# Shaping an antibody against an ANTAR domain protein

The target is an ANTAR domain-containing protein from Arthrobacter sp. Soil762. The site is mostly helical, running from Glu-, Gln- and Leu-bearing turns to a stretch with exposed aromatic side chains and an adjoining loop.

Target sequence: MQERAIREAALVNEQLQLALNTRVLIEQAKGVIAHTAGVDMDAAFNLLWNHARANSQSLHMTAGRIVGRSLTL

Starting antibody Fv: VH: EVQLLESGGGLVQPGGSLRLSCAVSGIDFGDSIINWVRQAPGKGLEWIGIILPAGDTDYATWAKGRFTISRDNSKNTVYLQMNSLRAEDTAVYYCARLIPGYGGLSGFDLWGQGTLVTVSS VL: DIQMTQSPSSVSASVGDRVTITCQSSPSISNIFLSWYQQKPGKAPKLLIYEASNLQSGVPSRFSGSGSGTDFTLTISSLQPEDFATYYCGGGYKNTNPLTFGGGTKVEIK

Predicted complex (target, then binder):
Amino acid sequence: MQERAIREAALVNEQLQLALNTRVLIEQAKGVIAHTAGVDMDAAFNLLWNHARANSQSLHMTAGRIVGRSLTL
Amino acid sequence: EVQLLESGGGLVQPGGSLRLSCAVSGIDFGDSIINWVRQAPGKGLEWIGIILPAGDTDYATWAKGRFTISRDNSKNTVYLQMNSLRAEDTAVYYCARLIPGYGGLSGFDLWGQGTLVTVSS
Amino acid sequence: DIQMTQSPSSVSASVGDRVTITCQSSPSISNIFLSWYQQKPGKAPKLLIYEASNLQSGVPSRFSGSGSGTDFTLTISSLQPEDFATYYCGGGYKNTNPLTFGGGTKVEIK
Repeated sequence: MQERAIREAALVNEQLQLALNTRVLIEQAKGVIAHTAGVDMDAAFNLLWNHARANSQSLHMTAGRIVGRSLTL
Repeated sequence: EVQLLESGGGLVQPGGSLRLSCAVSGIDFGDSIINWVRQAPGKGLEWIGIILPAGDTDYATWAKGRFTISRDNSKNTVYLQMNSLRAEDTAVYYCARLIPGYGGLSGFDLWGQGTLVTVSS
Repeated sequence: DIQMTQSPSSVSASVGDRVTITCQSSPSISNIFLSWYQQKPGKAPKLLIYEASNLQSGVPSRFSGSGSGTDFTLTISSLQPEDFATYYCGGGYKNTNPLTFGGGTKVEIK
């Protein structure tokens, strides 16, 4: 009983960390796009979103490629 | 922390119009994406449309021309303008938000409690 | 538009049973567009699974998602009394923003 509860809490914590890391990466990607494309942060997000959907790729993956400079929008 | 609150539901006659509001409160964690979803009594979920932070919208085919989504980012509020209402538009109307970093590209991880729209003579 | 065909439309099961709900898309979709929701009577839907297999924060580990392409599955490994609810899949498609929900599966406890 207690071991199951501990395992479930650890899983929840891991998923929260992944979500936080993704949020940071997305904000960094928006900053890169805003600079390189000359748009505000809202428009930068729209570009990120539309690219991710058009390429059937997660926001995390797309943002990472932008931050890592292997993708320019 | 973050809440969505729909308002503006009520009784309206066929052919009438109604504007719903979706107020977003709490920490703004970047650019919210708001979707409208409705559910007729005893029926399933039906997607209406989406609005992106810069105002781009898209709609279900059945909603185009009658329903319009807009946003006022200074008020953290999204609107659903419904025109030419019909009895089949009677439903609970939800707004649902994708917070970047949660829910992927199509997962809505935050929902309001809904507002009831009744279209009846 | 994507068609999302969900089955069964209802299931009656006992506490402790494994319950499997399926969702078929036409056309095929990427996993990143597929999500699962739980809705209890009088409540708003609650996200369970996103990107086909990722468990949403705060959702018990007895829920899991799997599948790809056209066939997706939600599994409840050991049904609990609080799992009495209606479940929906939701899916999108590249180059469009429209989302389509499946017709729903009502899970009833015997």

Heavy- and light-chain residues carry the prefixes H: and L: and are numbered sequentially along each chain; unprefixed residues belong to the target. All structures and outcomes here come from computation, and none has been measured. Each variant is compared with the parent sequence, the best design up to that point.

## 1. L:Ser57Leu

This CDR-L2 serine has no assignable contacts, because the starting design cannot be placed reliably on the target. With leucine, predicted affinity rises, and the variant becomes the parent sequence. L:Leu57 rests against Gln15 and Leu16, probably supplying a nonpolar anchor that serine cannot.

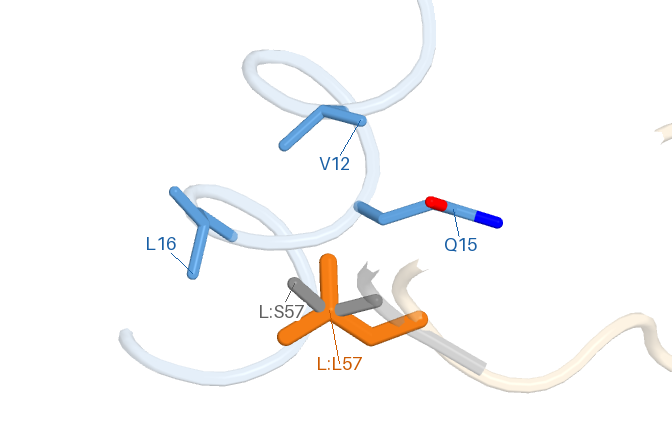
L:Ser57Leu near Val12, Gln15 and Leu16, with the old side chain gray, the new one orange and target residues blue. Dashes in these pictures mark polar contacts in a single prediction; some don't hold up in repeat predictions, and the text doesn't count them.

## 2. H:Asp31Trp, L:Asn95Trp

H:Asp31 forms a salt bridge with Lys30, despite lying near the like-charged Glu27, and L:Asn95 contacts Ala54. The pair is predicted to bind worse. No dependable binding mode remains; the lost charge pairing or the bulk of either tryptophan could be responsible.

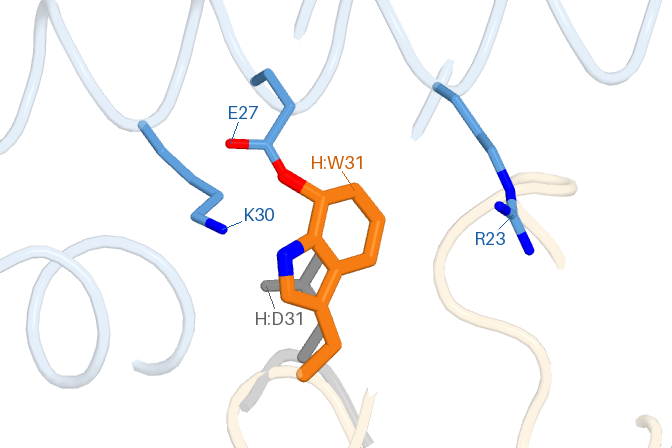
H:Asp31Trp with Arg23, Glu27 and Lys30.

## 3. H:Leu52Ile, H:Asp56Glu, H:Pro100Thr, H:Leu105Gly

In CDR-H2, H:Leu52 meets Asn46 and Trp49, while H:Asp56 grazes Asn46 and Asn50. In CDR-H3, H:Pro100 lies against Ile26 and Phe45, and H:Leu105 against Trp49, Ala52, Arg53 and Leu59. This variant is inferior by the score. Its placement is uncertain, perhaps because several nonpolar contacts are disturbed together.

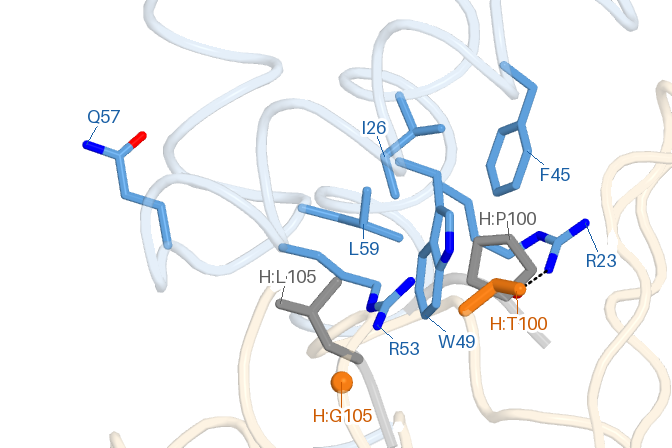
H:Pro100Thr and H:Leu105Gly among Ile26, Phe45, Trp49, Arg53 and Leu59.

## 4. H:Leu98Ser, H:Gly104Phe

H:Leu98 sits against Trp49, and H:Gly104 lightly touches Trp49 and Leu59. The changes are computed to be unfavorable, and the antibody has no well-defined position. Serine may leave Trp49 poorly covered, or phenylalanine may not fit where glycine does.

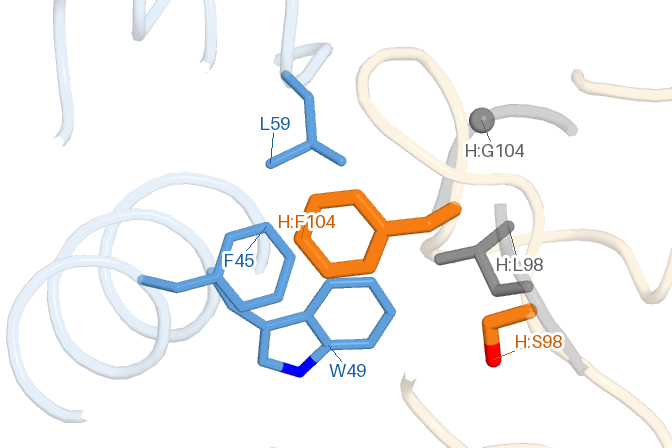
H:Gly104Phe and H:Leu98Ser laid onto the parent's pose, beside Phe45, Trp49 and Leu59.

## 5. L:Ile32Asn, L:Leu57Ser, L:Lys94Arg, L:Asn95Gly

L:Ile32 contacts Ser56 and Gln57, L:Leu57 contacts Gln15 and Leu16, and L:Asn95 contacts Ala54. L:Lys94 only skims Arg53, Ala54 and Ser56. Predicted affinity falls sharply, and the model cannot settle on a pose. Undoing the first variant's leucine probably contributes, though the other mutations may too.

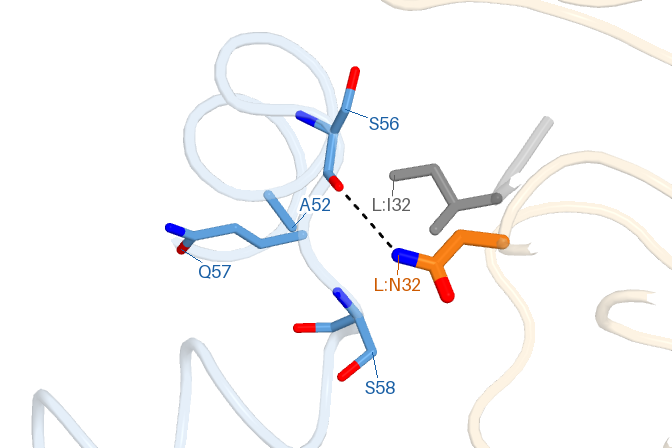
L:Ile32Asn near Ala52, Ser56, Gln57 and Ser58.

## 6. H:Ala54Ser, H:Gly101Trp

H:Ala54 touches Asp42 and hydrogen-bonds to Asn46 through its backbone. H:Gly101 makes only glancing contact with Ala19, Thr22, Arg23 and Ile26. Together the mutations are predicted to strengthen binding greatly, and both enter the parent sequence.

H:Trp101 lies across Ala19, Thr22 and Arg23, while H:Ser54 hydrogen-bonds to Asn46. H:Asp56 also bonds to Asn46 and H:Pro100 reaches Leu59, although H:Leu52 leaves Asn46 and H:Pro53 leaves Asp42. The indole plausibly covers helix surface that glycine leaves bare, but its share cannot be separated from the serine's.

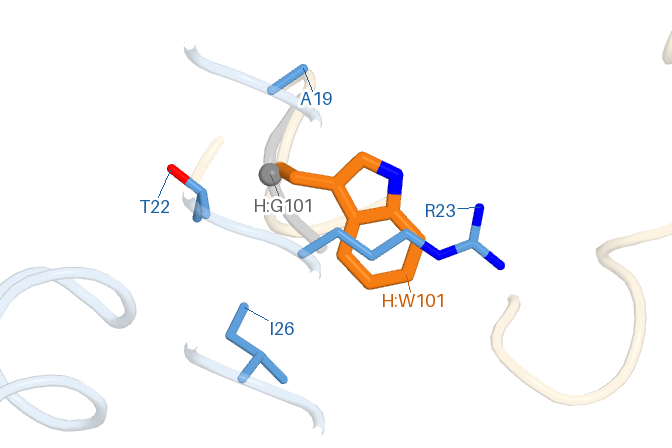
H:Gly101Trp with Ala19, Thr22, Arg23 and Ile26.

## 7. H:Pro53Phe, H:Leu98Thr

H:Pro53 rests on Phe45 and H:Leu98 on Trp49. The variant is predicted to bind worse. H:Phe53 contacts Asp42 instead, and H:Thr98 hardly reaches Trp49. Reduced contact with either aromatic ring could explain the result.

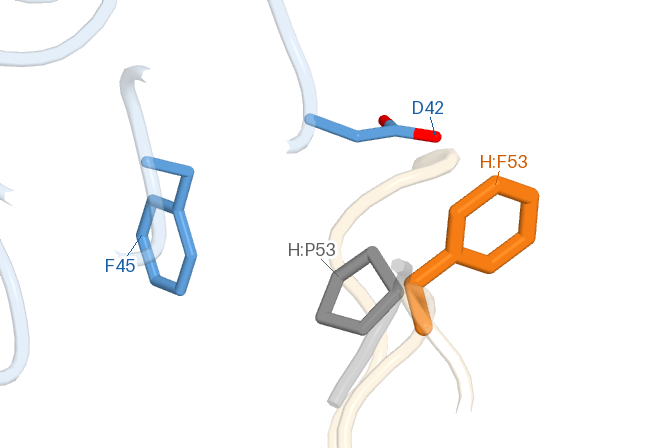
H:Pro53Phe beside Asp42 and Phe45.

## 8. H:Leu105Thr, L:Tyr93Glu, L:Pro98Phe, L:Leu99Met

H:Leu105 contacts Trp49, Ala52, Arg53 and Leu59. In CDR-L3, the L:Tyr93 backbone hydrogen-bonds to Arg53, L:Pro98 brushes Arg53, and L:Leu99 has no persistent contact. This combination is superior by the score, and all four mutations are carried forward.

H:Thr105 bonds to Arg53 through its own backbone and also bonds to the backbone of Leu59, while H:Pro100 gains contact with Ile26. L:Glu93 and L:Phe98 only graze Arg53, and L:Met99 still has no steady partner. The threonine's hydrogen bonds are an appealing explanation, but no variant isolates them.

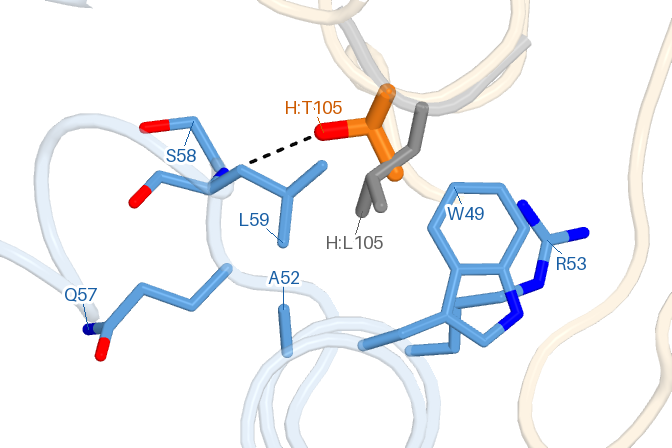
H:Leu105Thr among Trp49, Ala52, Arg53 and Leu59.

## 9. L:Ser30Gly

This CDR-L1 serine just reaches Ser56. Predicted affinity is essentially unchanged, so the parent sequence stays. Glycine keeps the same faint contact, suggesting that the hydroxyl contributes little.

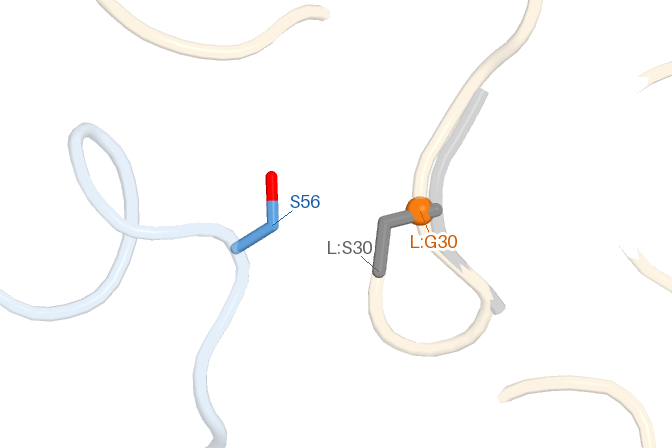
L:Ser30Gly next to Ser56.

## 10. H:Leu52Tyr

H:Leu52 lies against Trp49. Tyrosine here is computed to be unfavorable. It keeps that contact and adds a hydrogen bond to Trp49, which H:Pro100 and H:Thr105 now also touch. However, H:Pro53 loses Phe45, L:Ile32 loses Ser58, and H:Thr105 loses its bond to Leu59. The larger ring seems to shift the interface at a cost exceeding the local gain.

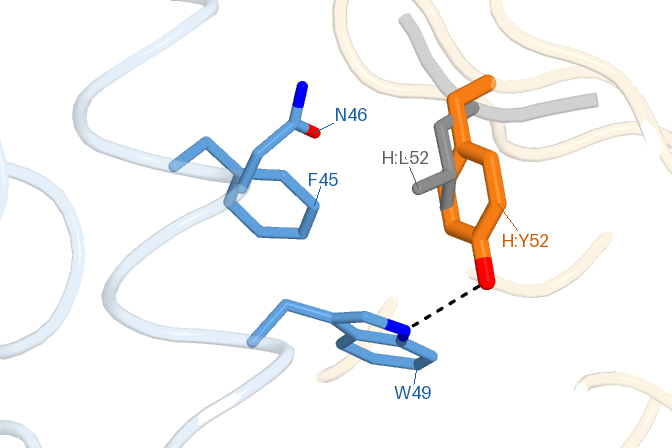
H:Leu52Tyr with Phe45, Asn46 and Trp49.

## 11. L:Phe33Leu, L:Leu55Tyr

L:Phe33 spans Arg53 and Ser56, and the L:Leu55 backbone hydrogen-bonds to Gln15. Predicted affinity falls. L:Leu33 retains only Arg53, L:Tyr55 scarcely meets Gln15, and H:Thr105 loses its Leu59 bond. A firmer L:Ser30 contact with Ser56 and a backbone bond from L:Glu93 to Arg53 apparently do not compensate.

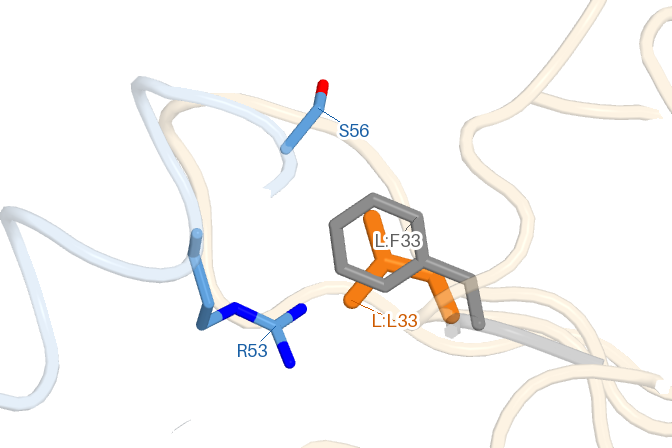
L:Phe33Leu beside Arg53 and Ser56.

## 12. H:Ile33Lys, H:Leu98Met, L:Ile32Tyr, L:Asn95Tyr

H:Ile33 contacts Phe45 and Trp49, H:Leu98 contacts Trp49, L:Ile32 lines the Ser56–Ser58 loop, and L:Asn95 meets Ala54. The variant is far inferior by the score, and no reliable pose emerges. A charged lysine against two aromatic rings is one suspect, and crowding by the tyrosines is another.

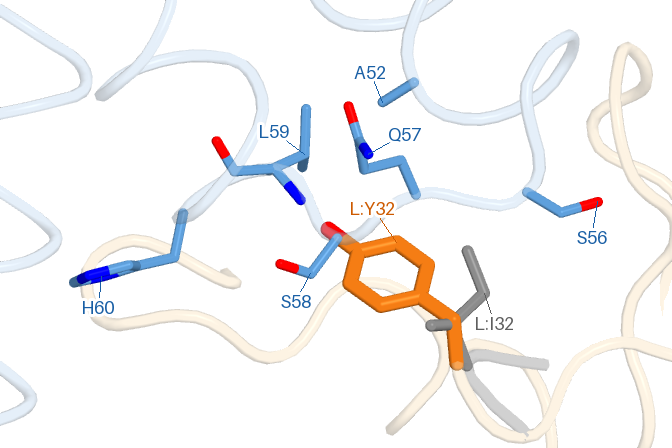
L:Ile32Tyr laid onto the parent's pose, near Ser56, Gln57, Ser58 and Leu59.

## 13. L:Ser30Val, L:Glu51Tyr

L:Ser30 and L:Glu51 lightly touch Ser56 and Ser58, respectively. The substitutions are predicted to weaken binding. Both new side chains make fuller contact with those serines, but L:Ile32 loses Ser58 and H:Thr105 trades its Leu59 hydrogen bond for simple packing. Extra bulk may displace better interactions along this loop.

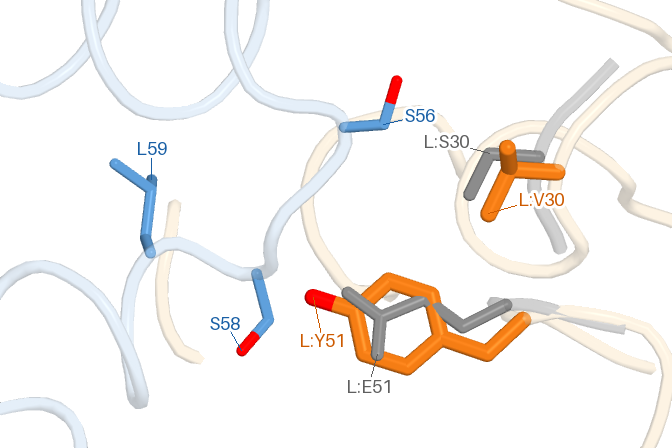
L:Glu51Tyr and L:Ser30Val with Ser56, Ser58 and Leu59.

## 14. L:Glu93Trp

L:Glu93 has only marginal contact with Arg53. With tryptophan, the antibody is predicted to bind worse. The contact stays marginal, so the interface contacts do not explain the decline.

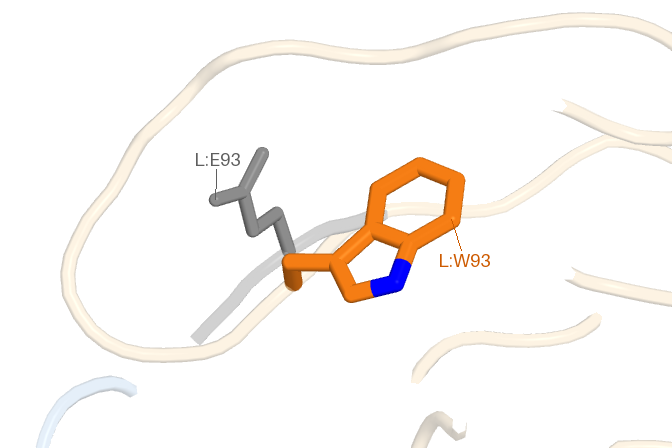
L:Glu93Trp, with no target residue close enough to be drawn.

## 15. H:Pro53His

H:Pro53 rests against Phe45. The variant comes out about level by the score and is not adopted. Histidine gives up Phe45 and only brushes Asp42, so that proline contact appears dispensable. This hints, without proving it, that H:Leu98Thr is the costlier mutation in variant 7.

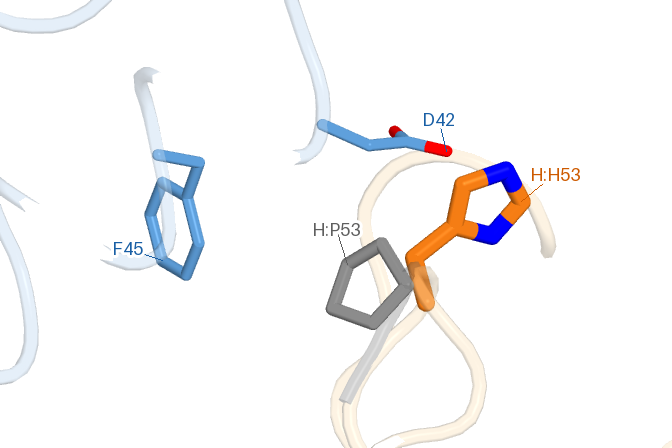
H:Pro53His beside Asp42 and Phe45.

## 16. L:Ser30His, L:Asn97Arg

L:Ser30 skims Ser56, and L:Asn97 hydrogen-bonds to Trp49. Predicted affinity drops. L:His30 leans on Ser56, L:Arg97 lies against Trp49 and bonds to Asn50, and L:Glu93 gains a backbone bond to Arg53. Yet H:Leu98 loses Trp49, and H:Thr105 loses its bonds to both Arg53 and Leu59. The long arginine may disrupt the arrangement around Trp49, though histidine's part is unknown.

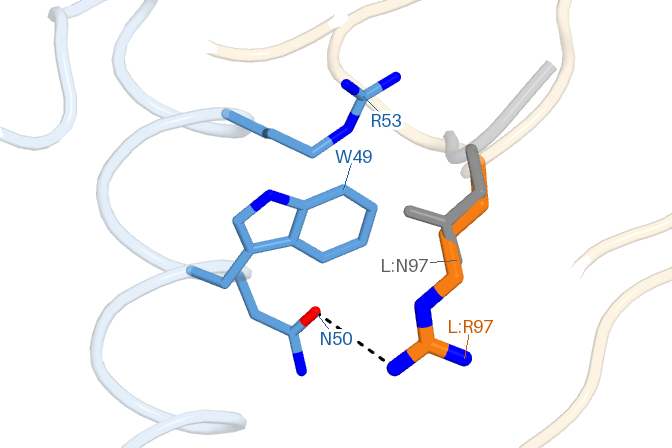
L:Asn97Arg with Trp49, Asn50 and Arg53.

## What this target wants from a binder

The best design is variant 8, which carries L:Ser57Leu, H:Ala54Ser, H:Gly101Trp, H:Leu105Thr, L:Tyr93Glu, L:Pro98Phe and L:Leu99Met. It is predicted to bind far better than the starting antibody, with a confidently modelled interface.

Final sequence: VH: EVQLLESGGGLVQPGGSLRLSCAVSGIDFGDSIINWVRQAPGKGLEWIGIILPSGDTDYATWAKGRFTISRDNSKNTVYLQMNSLRAEDTAVYYCARLIPWYGGTSGFDLWGQGTLVTVSS VL: DIQMTQSPSSVSASVGDRVTITCQSSPSISNIFLSWYQQKPGKAPKLLIYEASNLQLGVPSRFSGSGSGTDFTLTISSLQPEDFATYYCGGGEKNTNFMTFGGGTKVEIK

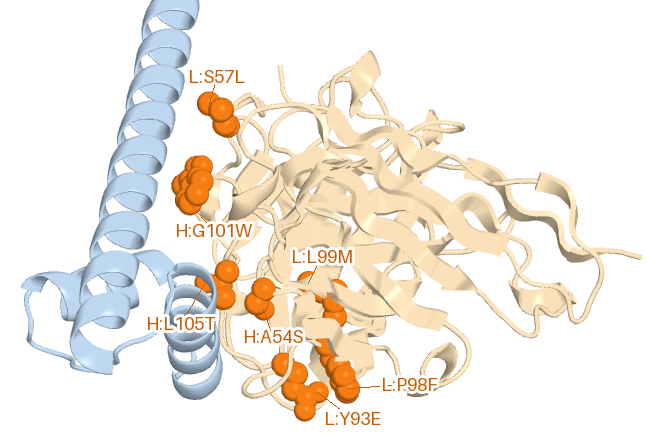
The final complex, with the target pale blue, the antibody pale orange and side chains that differ from the start as orange spheres.

The predictions favor aliphatic side chains at H:33, H:52 and H:98 around Trp49, with H:Ile33 and H:Pro100 also covering Phe45. On the helix from Gln15 to Ile26, they favor leucine at L:57 against Gln15 and Leu16 and, as part of a pair of mutations, tryptophan at H:101 across Ala19, Thr22, Arg23 and Ile26. L:Ile32 and L:Phe33 provide nonpolar contact along Arg53 and the following loop.

Compact polar residues complete the modelled interface. H:Ser54 and H:Asp56 bond to Asn46, L:Asn97 to Trp49, and H:Thr105 to Arg53 and Leu59. The acidic H:Asp28 and H:Asp31 pair with Arg23 and Lys30, while the backbones of L:Leu55 and L:Gln56 hold Gln15.

Glycine at L:30 and histidine at H:53 appear tolerated. The predictions argue against tyrosine at H:52 and tryptophan at L:93 and, less directly, against replacing H:Leu98 or adding bulk beside the Ser56–Ser58 loop. They also caution against gaining a contact by sacrificing existing ones: every variant seen to trade away the H:Thr105 bond to Leu59 is predicted to bind worse.